Scientist: The target is a sigma-70 family RNA polymerase sigma factor from Acidaminococcus: MGIYYNSYELDLKHQLQHYVEWKVFVENQKEVLNNLRMEISLEPVPKTTKFCFDAGGGGWDKPSQEEMYVSQKDEKEHRYQVKLMQVKQLESQIRILDNCLEALTGTEAQIVKDRFIYGKKWEAVAIGAGCNEKTCRDKAHRAISKMSRMVYAEAGPSQTNLKFFPMGLSVS

The starting minibinder is: SPLRLLRDIIKLIKEGSPLSMFLARIMANQLERLLDQEKEDTPEIRAMKRILAILKRAIEEWFKKNRSND

Backbone model:
């Protein structure tokens, strides 16, 4: 029987293939978050005298510079909270992958990292691991299967699989 | 604001990169939790849940088509 990866294992392989990109994204977005928080704090308060008209006929009920200021600040706060949630969830997923890799044997972890994170050809993976290509492929498959069970053990073996897993809720 | 989150998810899907699709998956799961917390099953809530289900299916089909079997 040839090597076959199920949908859970394929999704994990996909995440490993983007692991470095995700780490870089997270670190860059932390800086964006810091800048955005500072922008919200430093947004100039309007200094002009407020004057507005009610759209229905009143003088002072129409949007003012103060109301525009609050609306703009609310939009920046939304952007901040969305980006914060994205960063925290992605950090949590990276930590899950790190924990799974740490639970593998040194050889299994080396093979998985070399093949799926760093994209080395099987020949190079075999040289680094000190075993032939077939053995490396078999060890990689067992390691990915092991990682799949580690990620889903708490939720059980469900057909809803990784794509429906509530990532932030499962980390802590 | 659930409508703003829904629009954000659609934007990520339109970008269509592996990262943007993964972020879309994250945000869709979060929006689903938010909508499930609503005790009233208003027509607006039901409509958003239907749209979200379509988007979640599209996201997961994208991942199925873009995974490599090495």
């Amino acid at each position: 029987m040839g090597i076959y990866y199920n949908s859970y294992e394929l999704d994990l392989k996909h995440q490993l293939q983007h692991y470095v990109e995700w780490k870089v994204f997270v670190e860059n977005q932390k800086e964006v978050l810091n800048n955005l928080r500072m922008e919200i704090s430093l947004e100039p308060v309007p200094k002009t005298t407020k004057f507005c008209f009610d759209a229905g006929g009143g003088g002072w009920d129409k949007p003012s510079q103060e109301e525009m200021y609050v609306s703009q600040k609310d939009e920046k706060e939304h952007r901040y909270q969305v980006k914060l949630m994205q960063v925290k969830q992605l950090e949590s997923q990276i930590r899950i992958l790190d924990n799974c890799l740490e639970a593998l044997t040194g050889t299994e972890a080396q093979i998985v990292k070399d093949r799926f994170i760093y994209g080395k050809k099987w020949e190079a993976v075999a040289i680094g691991a000190g075993c032939n290509e077939k053995t490396c492929r078999d060890k990689a498959h067992r390691a990915i299967s092991k990682m799949s069970r580690m990620v889903y053990a708490e939720a059980g073996p469900s057909q809803t699989n990784l794509k429906f897993f509530p990532m932030g809720l499962s980390v802590s | 604001s659930p409508l703003r989150l829904l629009r954000d998810i659609i934007k990520l899907i339109k970008e269509g990169s592996p990262l943007s699709m993964f972020l879309a998956r994250i945000m869709a799961n979060q929006l689903e939790r938010l909508l499930d917390q609503e005790k009233e099953d208003t027509p607006e809530i039901r409509a958003m849940k239907r749209i979200l289900a379509i988007l979640k299916r599209a996201i997961e089909e994208w991942f199925k088509k873009n995974r490599s079997n090495d």

All structures and binding outcomes here are computed, not measured.

Binder D8 hydrogen-bonds to target H78, and S68 grazes target L10, K13 and Q17. Does D8Y with S68Y make the binder stick better?

Colleague: No, it makes predicted binding far worse. The mutant cannot be placed reliably on the target, so contacts offer no explanation.

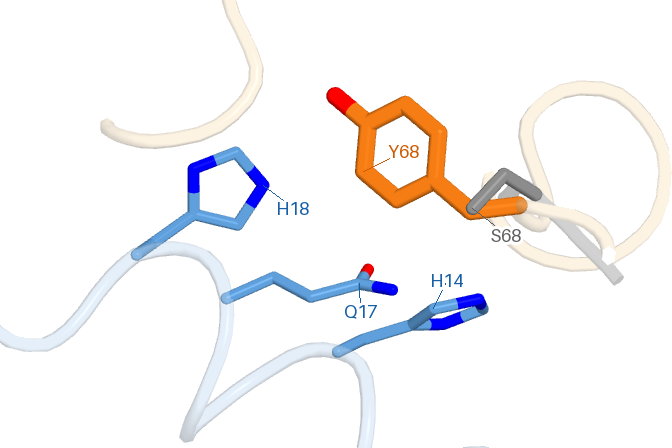
S68Y near target H14, Q17 and H18, with the old side chain gray, the new orange and target residues blue. Here and below, any dashes link polar atoms that lie close in one sampled model; the text counts only contacts that most of the models share.

Scientist: Binder P18 rests against target H18, and N69, in the tail, against target L10. Is P18A with N69Q a better binder?

Colleague: Yes, it is predicted to be better and becomes the incumbent. A18 keeps its contact, while Q69 adds target Y4 and Y5, hydrogen-bonding to the latter's backbone. Glutamine's extra reach may help, though neither mutation is tested alone.

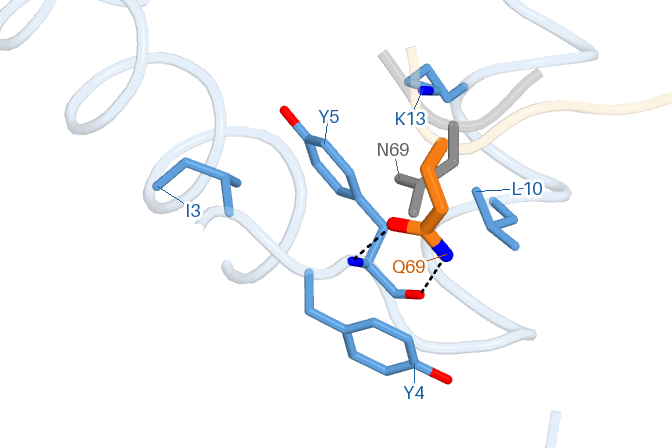
N69Q near target Y4, Y5 and L10.

Scientist: Binder F22, in helix 2, meets target Q15 and W22; A58, in helix 3, has no stable contact. What is your estimate for F22Y with A58K?

Colleague: It likely maintains predicted binding, so the incumbent stays. The binder shifts, and Y22 gains target L90 as binder I26 loses it, possibly an even trade.

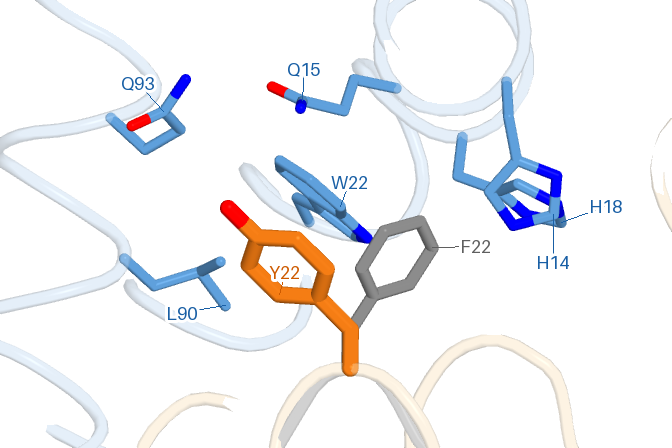
F22Y near target Q15, W22 and L90.

Scientist: In helix 2, I26 touches target Q89 and L90, and M27 touches target V82, M85 and Q86. How does I26T with M27Q alter the interaction?

Colleague: The modelled interaction is greatly diminished. Q27 hydrogen-bonds to target Q86, but the pair lets go of V82 and L90. Polar side chains probably cover this greasy patch poorly.

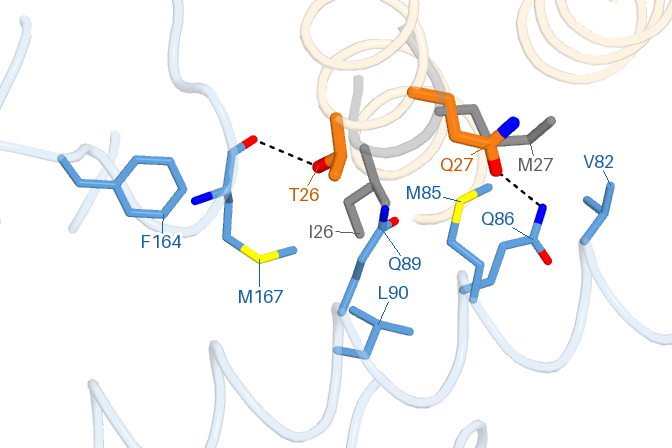
I26T and M27Q near target V82, M85, Q86, Q89 and L90.

Scientist: Binder L19 and L23 both lean on target F25, and L23 also on Q86. Does L19N with L23H improve binding?

Colleague: No, predicted binding is much worse, with no dependable docking arrangement. The target's F25 ring plausibly needs hydrophobic partners.

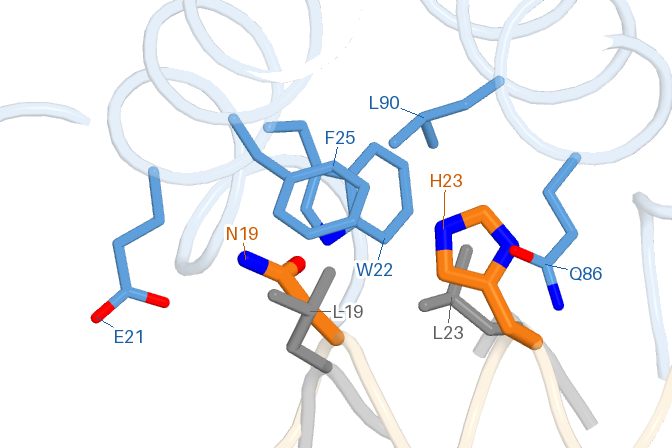
L19N and L23H near target F25 and Q86.

Scientist: Binder A18 touches target H18, and Q69 holds target Y4, Y5 and L10. Does A18V with Q69R beat the incumbent?

Colleague: No, they are predicted to be on par. V18 keeps its contact, while R69 only skims the target. New hydrogen bonds from binder R67 to target S7 may compensate.

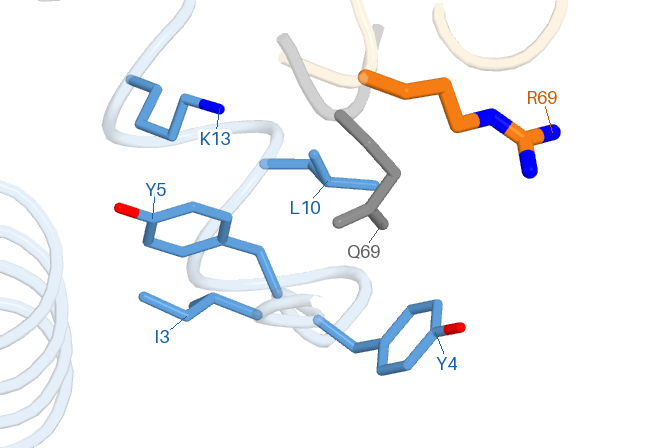
Q69R near target Y5, L10 and K13.

Scientist: L12, in helix 1, brushes target Q86, and R25, in helix 2, forms a salt bridge with target D11. What do you expect from L12W with R25Y?

Colleague: It likely impairs binding severely. W12 reaches target V82 and Y25 target P166, but the bridge goes, and binder A18, F22 and M27 each lose a contact. The bulky rings may push helix 2 out of position.

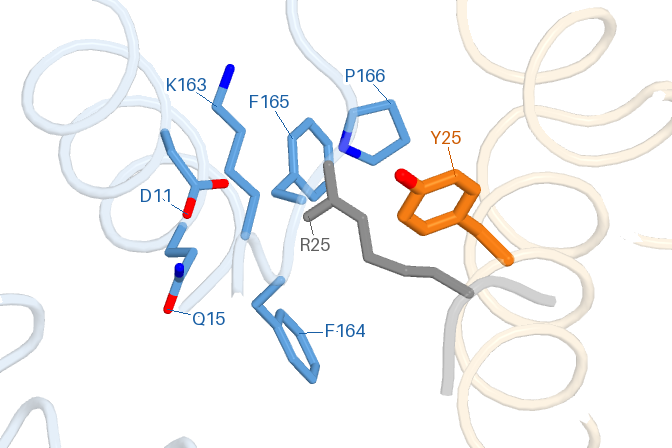
R25Y near target D11 and P166.

Scientist: Besides that R25 bridge, binder E32 pairs with target K163. What does R25Q with E32A do to the interaction?

Colleague: It leaves the computed interaction essentially unaltered. Both bridges vanish, and Q25 settles against target F165 and L169. Either the bridges contribute little or this packing replaces them.

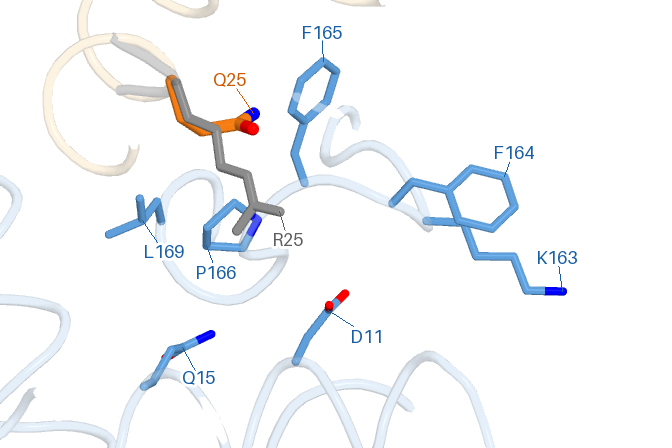
R25Q near target D11, F165 and L169.

Scientist: The incumbent still pairs E32 with target K163, and its S68 backbone hydrogen-bonds to target K13. Does E32D with S68N stick better?

Colleague: No, predicted binding stays roughly where it was. The shorter D32 loses its bridge, again suggesting it is dispensable. N68 keeps the backbone bond, which needs no particular side-chain group.

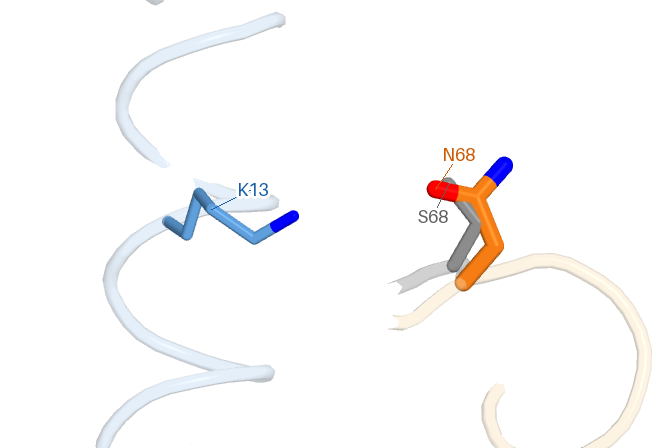
S68N near target K13.

Scientist: R4, in helix 1, forms salt bridges with target D74 and E75 and touches H78; binder I26 meets target Q89 and L90. Is R4T with I26H better than the incumbent?

Colleague: No, it is predicted to be far poorer. T4 retains only target H78, and H26 hydrogen-bonds to Q89 but leaves L90. Lost charge pairing, lost hydrophobic packing or both could be responsible.

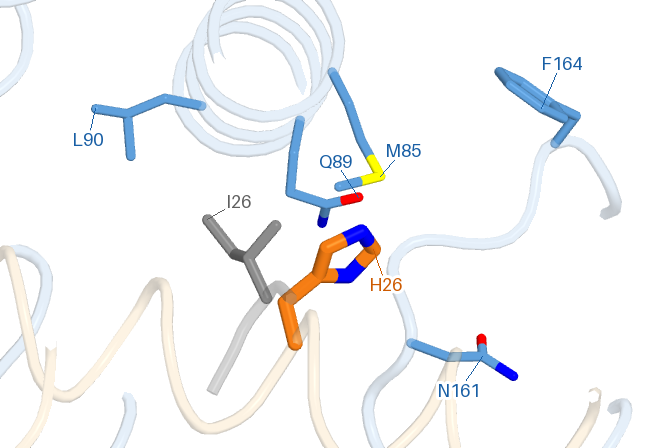
I26H near target Q89 and L90.

Scientist: Binder L12 hardly reaches target Q86, whereas L23 sits against Q86 and F25. Your estimate for L12V with L23T?

Colleague: Binding is expected to suffer greatly. V12 has no lasting contact, T23 loses target F25, and binder I26 loses target L90. Threonine is probably too short and polar here, though V12 may contribute.

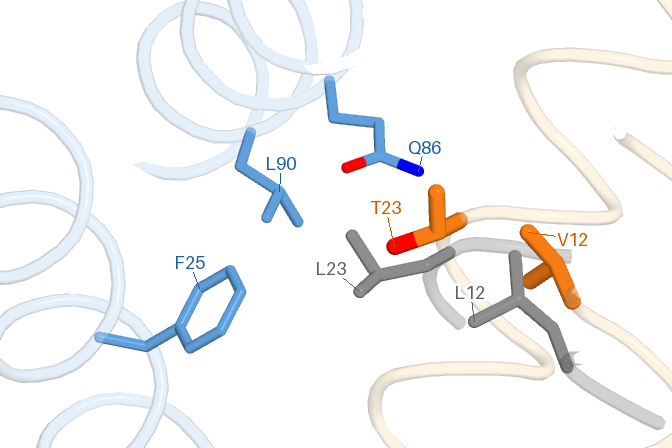
L12V and L23T near target F25, Q86 and L90.

Scientist: Binder R25 pairs with target D11, and Q69 lies against target Y4, Y5 and L10. How does R25K with Q69N change things?

Colleague: The predicted interaction is sharply diminished. K25 merely grazes target F165, N69 disengages, and binder F22, R67 and S68 each lose a contact. This fits glutamine anchoring the tail, without isolating its effect.

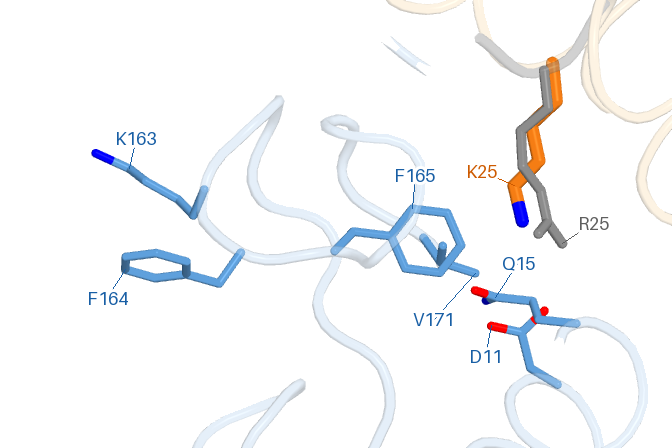
R25K near target D11 and F165.

Scientist: Binder D8 bonds to target H78, while R67, in the tail, touches target L10 and H14 and forms a salt bridge with D11. Does D8E with R67D help?

Colleague: No, it makes computed binding far worse. E8 preserves its bond, but D67 has only a hydrogen bond to target H14. Reversing the charge beside the acidic D11 is the likelier cause.

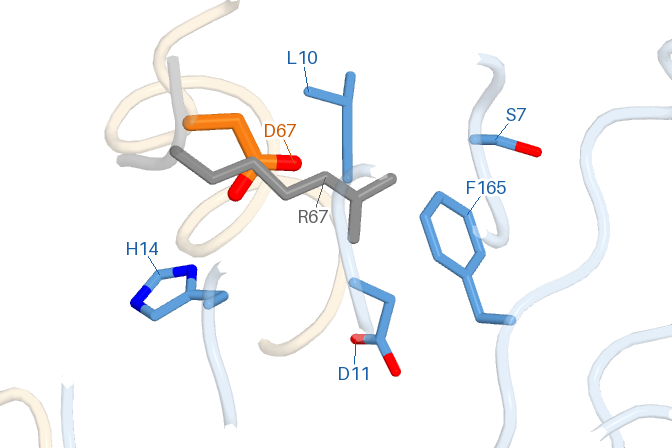
R67D near target L10, D11 and H14.

Scientist: Binder F22 contacts target Q15 and W22, and R25 bridges to target D11. Is F22H with R25K the better binder?

Colleague: No, it is predicted to be poorer. K25 keeps the bridge this time and touches target F164, while H22 retains only target W22. The smaller, more polar ring may fill this site less well.

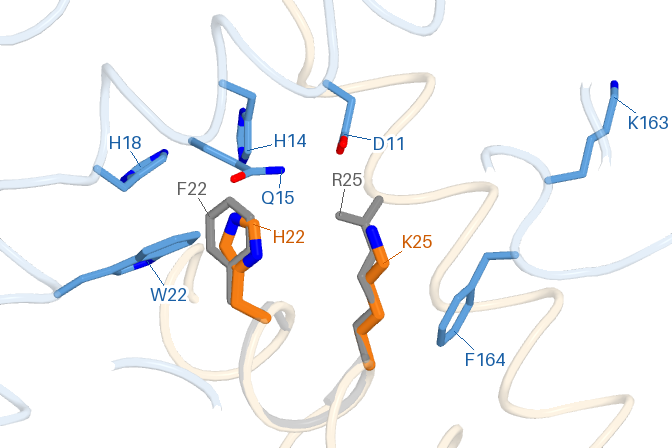
F22H and R25K near target D11, Q15, W22 and F164.

Scientist: With F22 still against target Q15 and W22, and I51, in helix 3, making no regular contact, what do you expect from F22Y with I51N?

Colleague: It likely improves binding, and the prediction makes this mutant the incumbent. Y22 keeps those contacts, adds target H14, and hydrogen-bonds to H14 and the Q15 backbone; N51 has no stable contact. The hydroxyl plausibly helps, but F22Y with A58K gives neither these bonds nor a gain, so the accompanying mutation may matter.

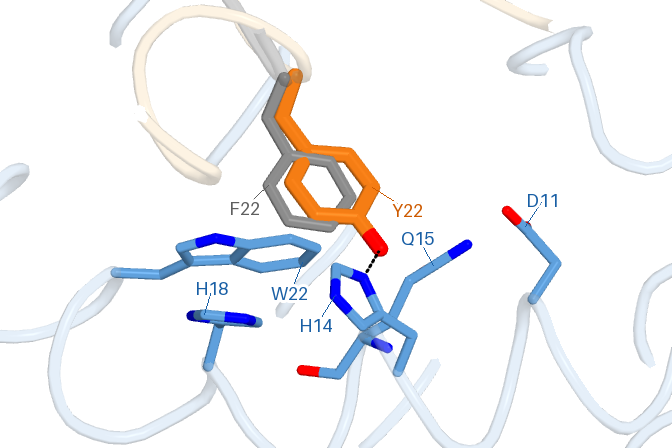
F22Y near target H14, Q15 and W22.

Scientist: Binder L23 touches target F25 and Q86, and E60, in helix 3, has no steady partner. How does L23F with E60Y affect the interaction?

Colleague: The modelled interaction is diminished. F23 adds target L90 and Y60 finds target F165, but the binder shifts, separating Y22 from target H14 and L5 from target H78. The added bulk seems to cost more than it gains.

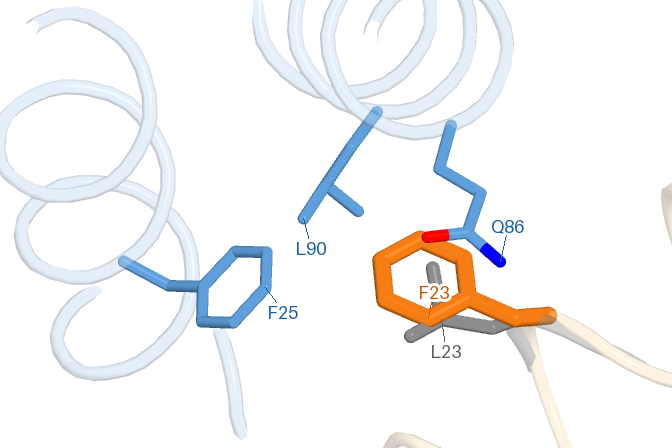
L23F near target F25, Q86 and L90.

Scientist: Binder Y22 engages target H14, Q15 and W22, while W62, in helix 3, just brushes H14. Does Y22Q with W62E stick better?

Colleague: No, predicted binding worsens. The binder moves, Q22 keeps only target W22, and E62 has no lasting contact. As with histidine, this suggests that position 22 prefers a large aromatic ring.

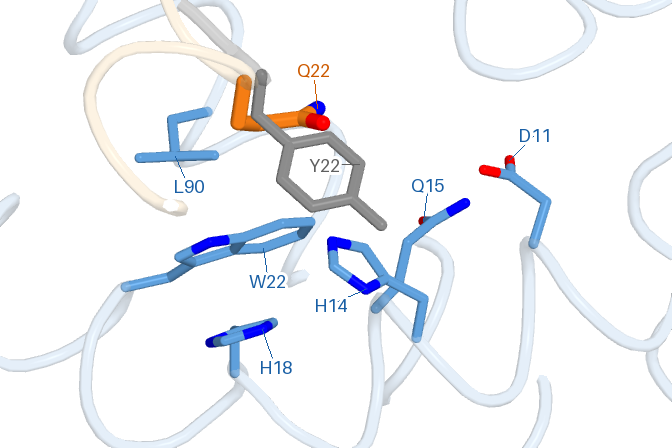
Y22Q near target H14, Q15 and W22.

Scientist: F63, in helix 3, rests on target H14, and the S68 backbone bonds to target K13. Does F63T with S68G outdo the incumbent?

Colleague: No, it is predicted to be a much poorer binder. Both contacts disappear, and the binder shifts, taking Y22 off target H14. Losing the ring may remove a support, while glycine may loosen the tail.

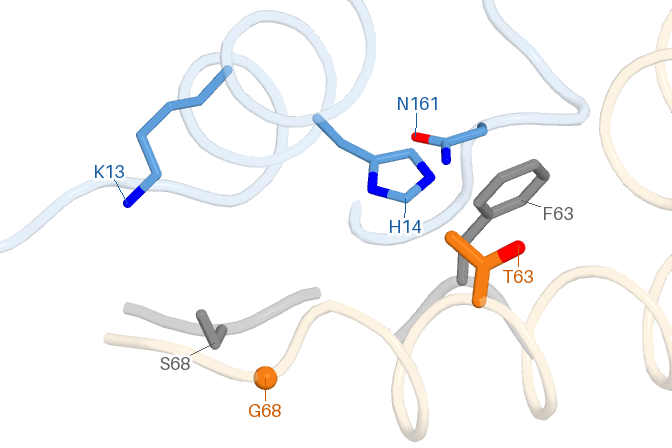
F63T and S68G near target K13 and H14.

Scientist: Which design is best overall?

Colleague: The one carrying P18A, F22Y, I51N and N69Q, which has a confidently modelled interface and is predicted to bind far better than the start: SPLRLLRDIIKLIKEGSALSMYLARIMANQLERLLDQEKEDTPEIRAMKRNLAILKRAIEEWFKKNRSQD

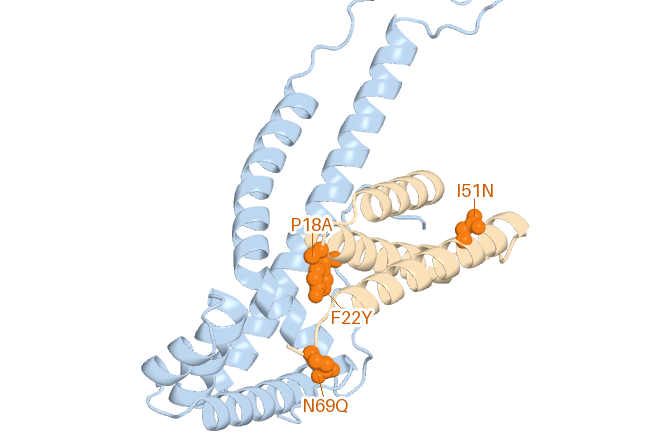
The final complex, with the target pale blue, the binder pale orange and side chains that differ from the start as orange spheres.

Scientist: What does this target want from a binder?

Colleague: Because mutations come in pairs, individual roles are inferred. The predictions favor a hydrophobic face on helix 2: L19 and L23 against target F25, with I26 and M27 along the target helix bearing V82, M85 and Q89. Position 22 suits a large aromatic against target W22, especially tyrosine when it can hydrogen-bond to H14 and Q15.

Around that core, they favor positive R4 facing target D74 and E75, positive R67 facing target D11, aromatic F63 on target H14, and Q69 reaching the target's Y5 backbone. Binder position 18 and the salt bridges from 25 and 32 appear more negotiable. They argue against polar replacements on the hydrophobic face, an acid at 67, and extra bulk that displaces the binder from contacts it already has.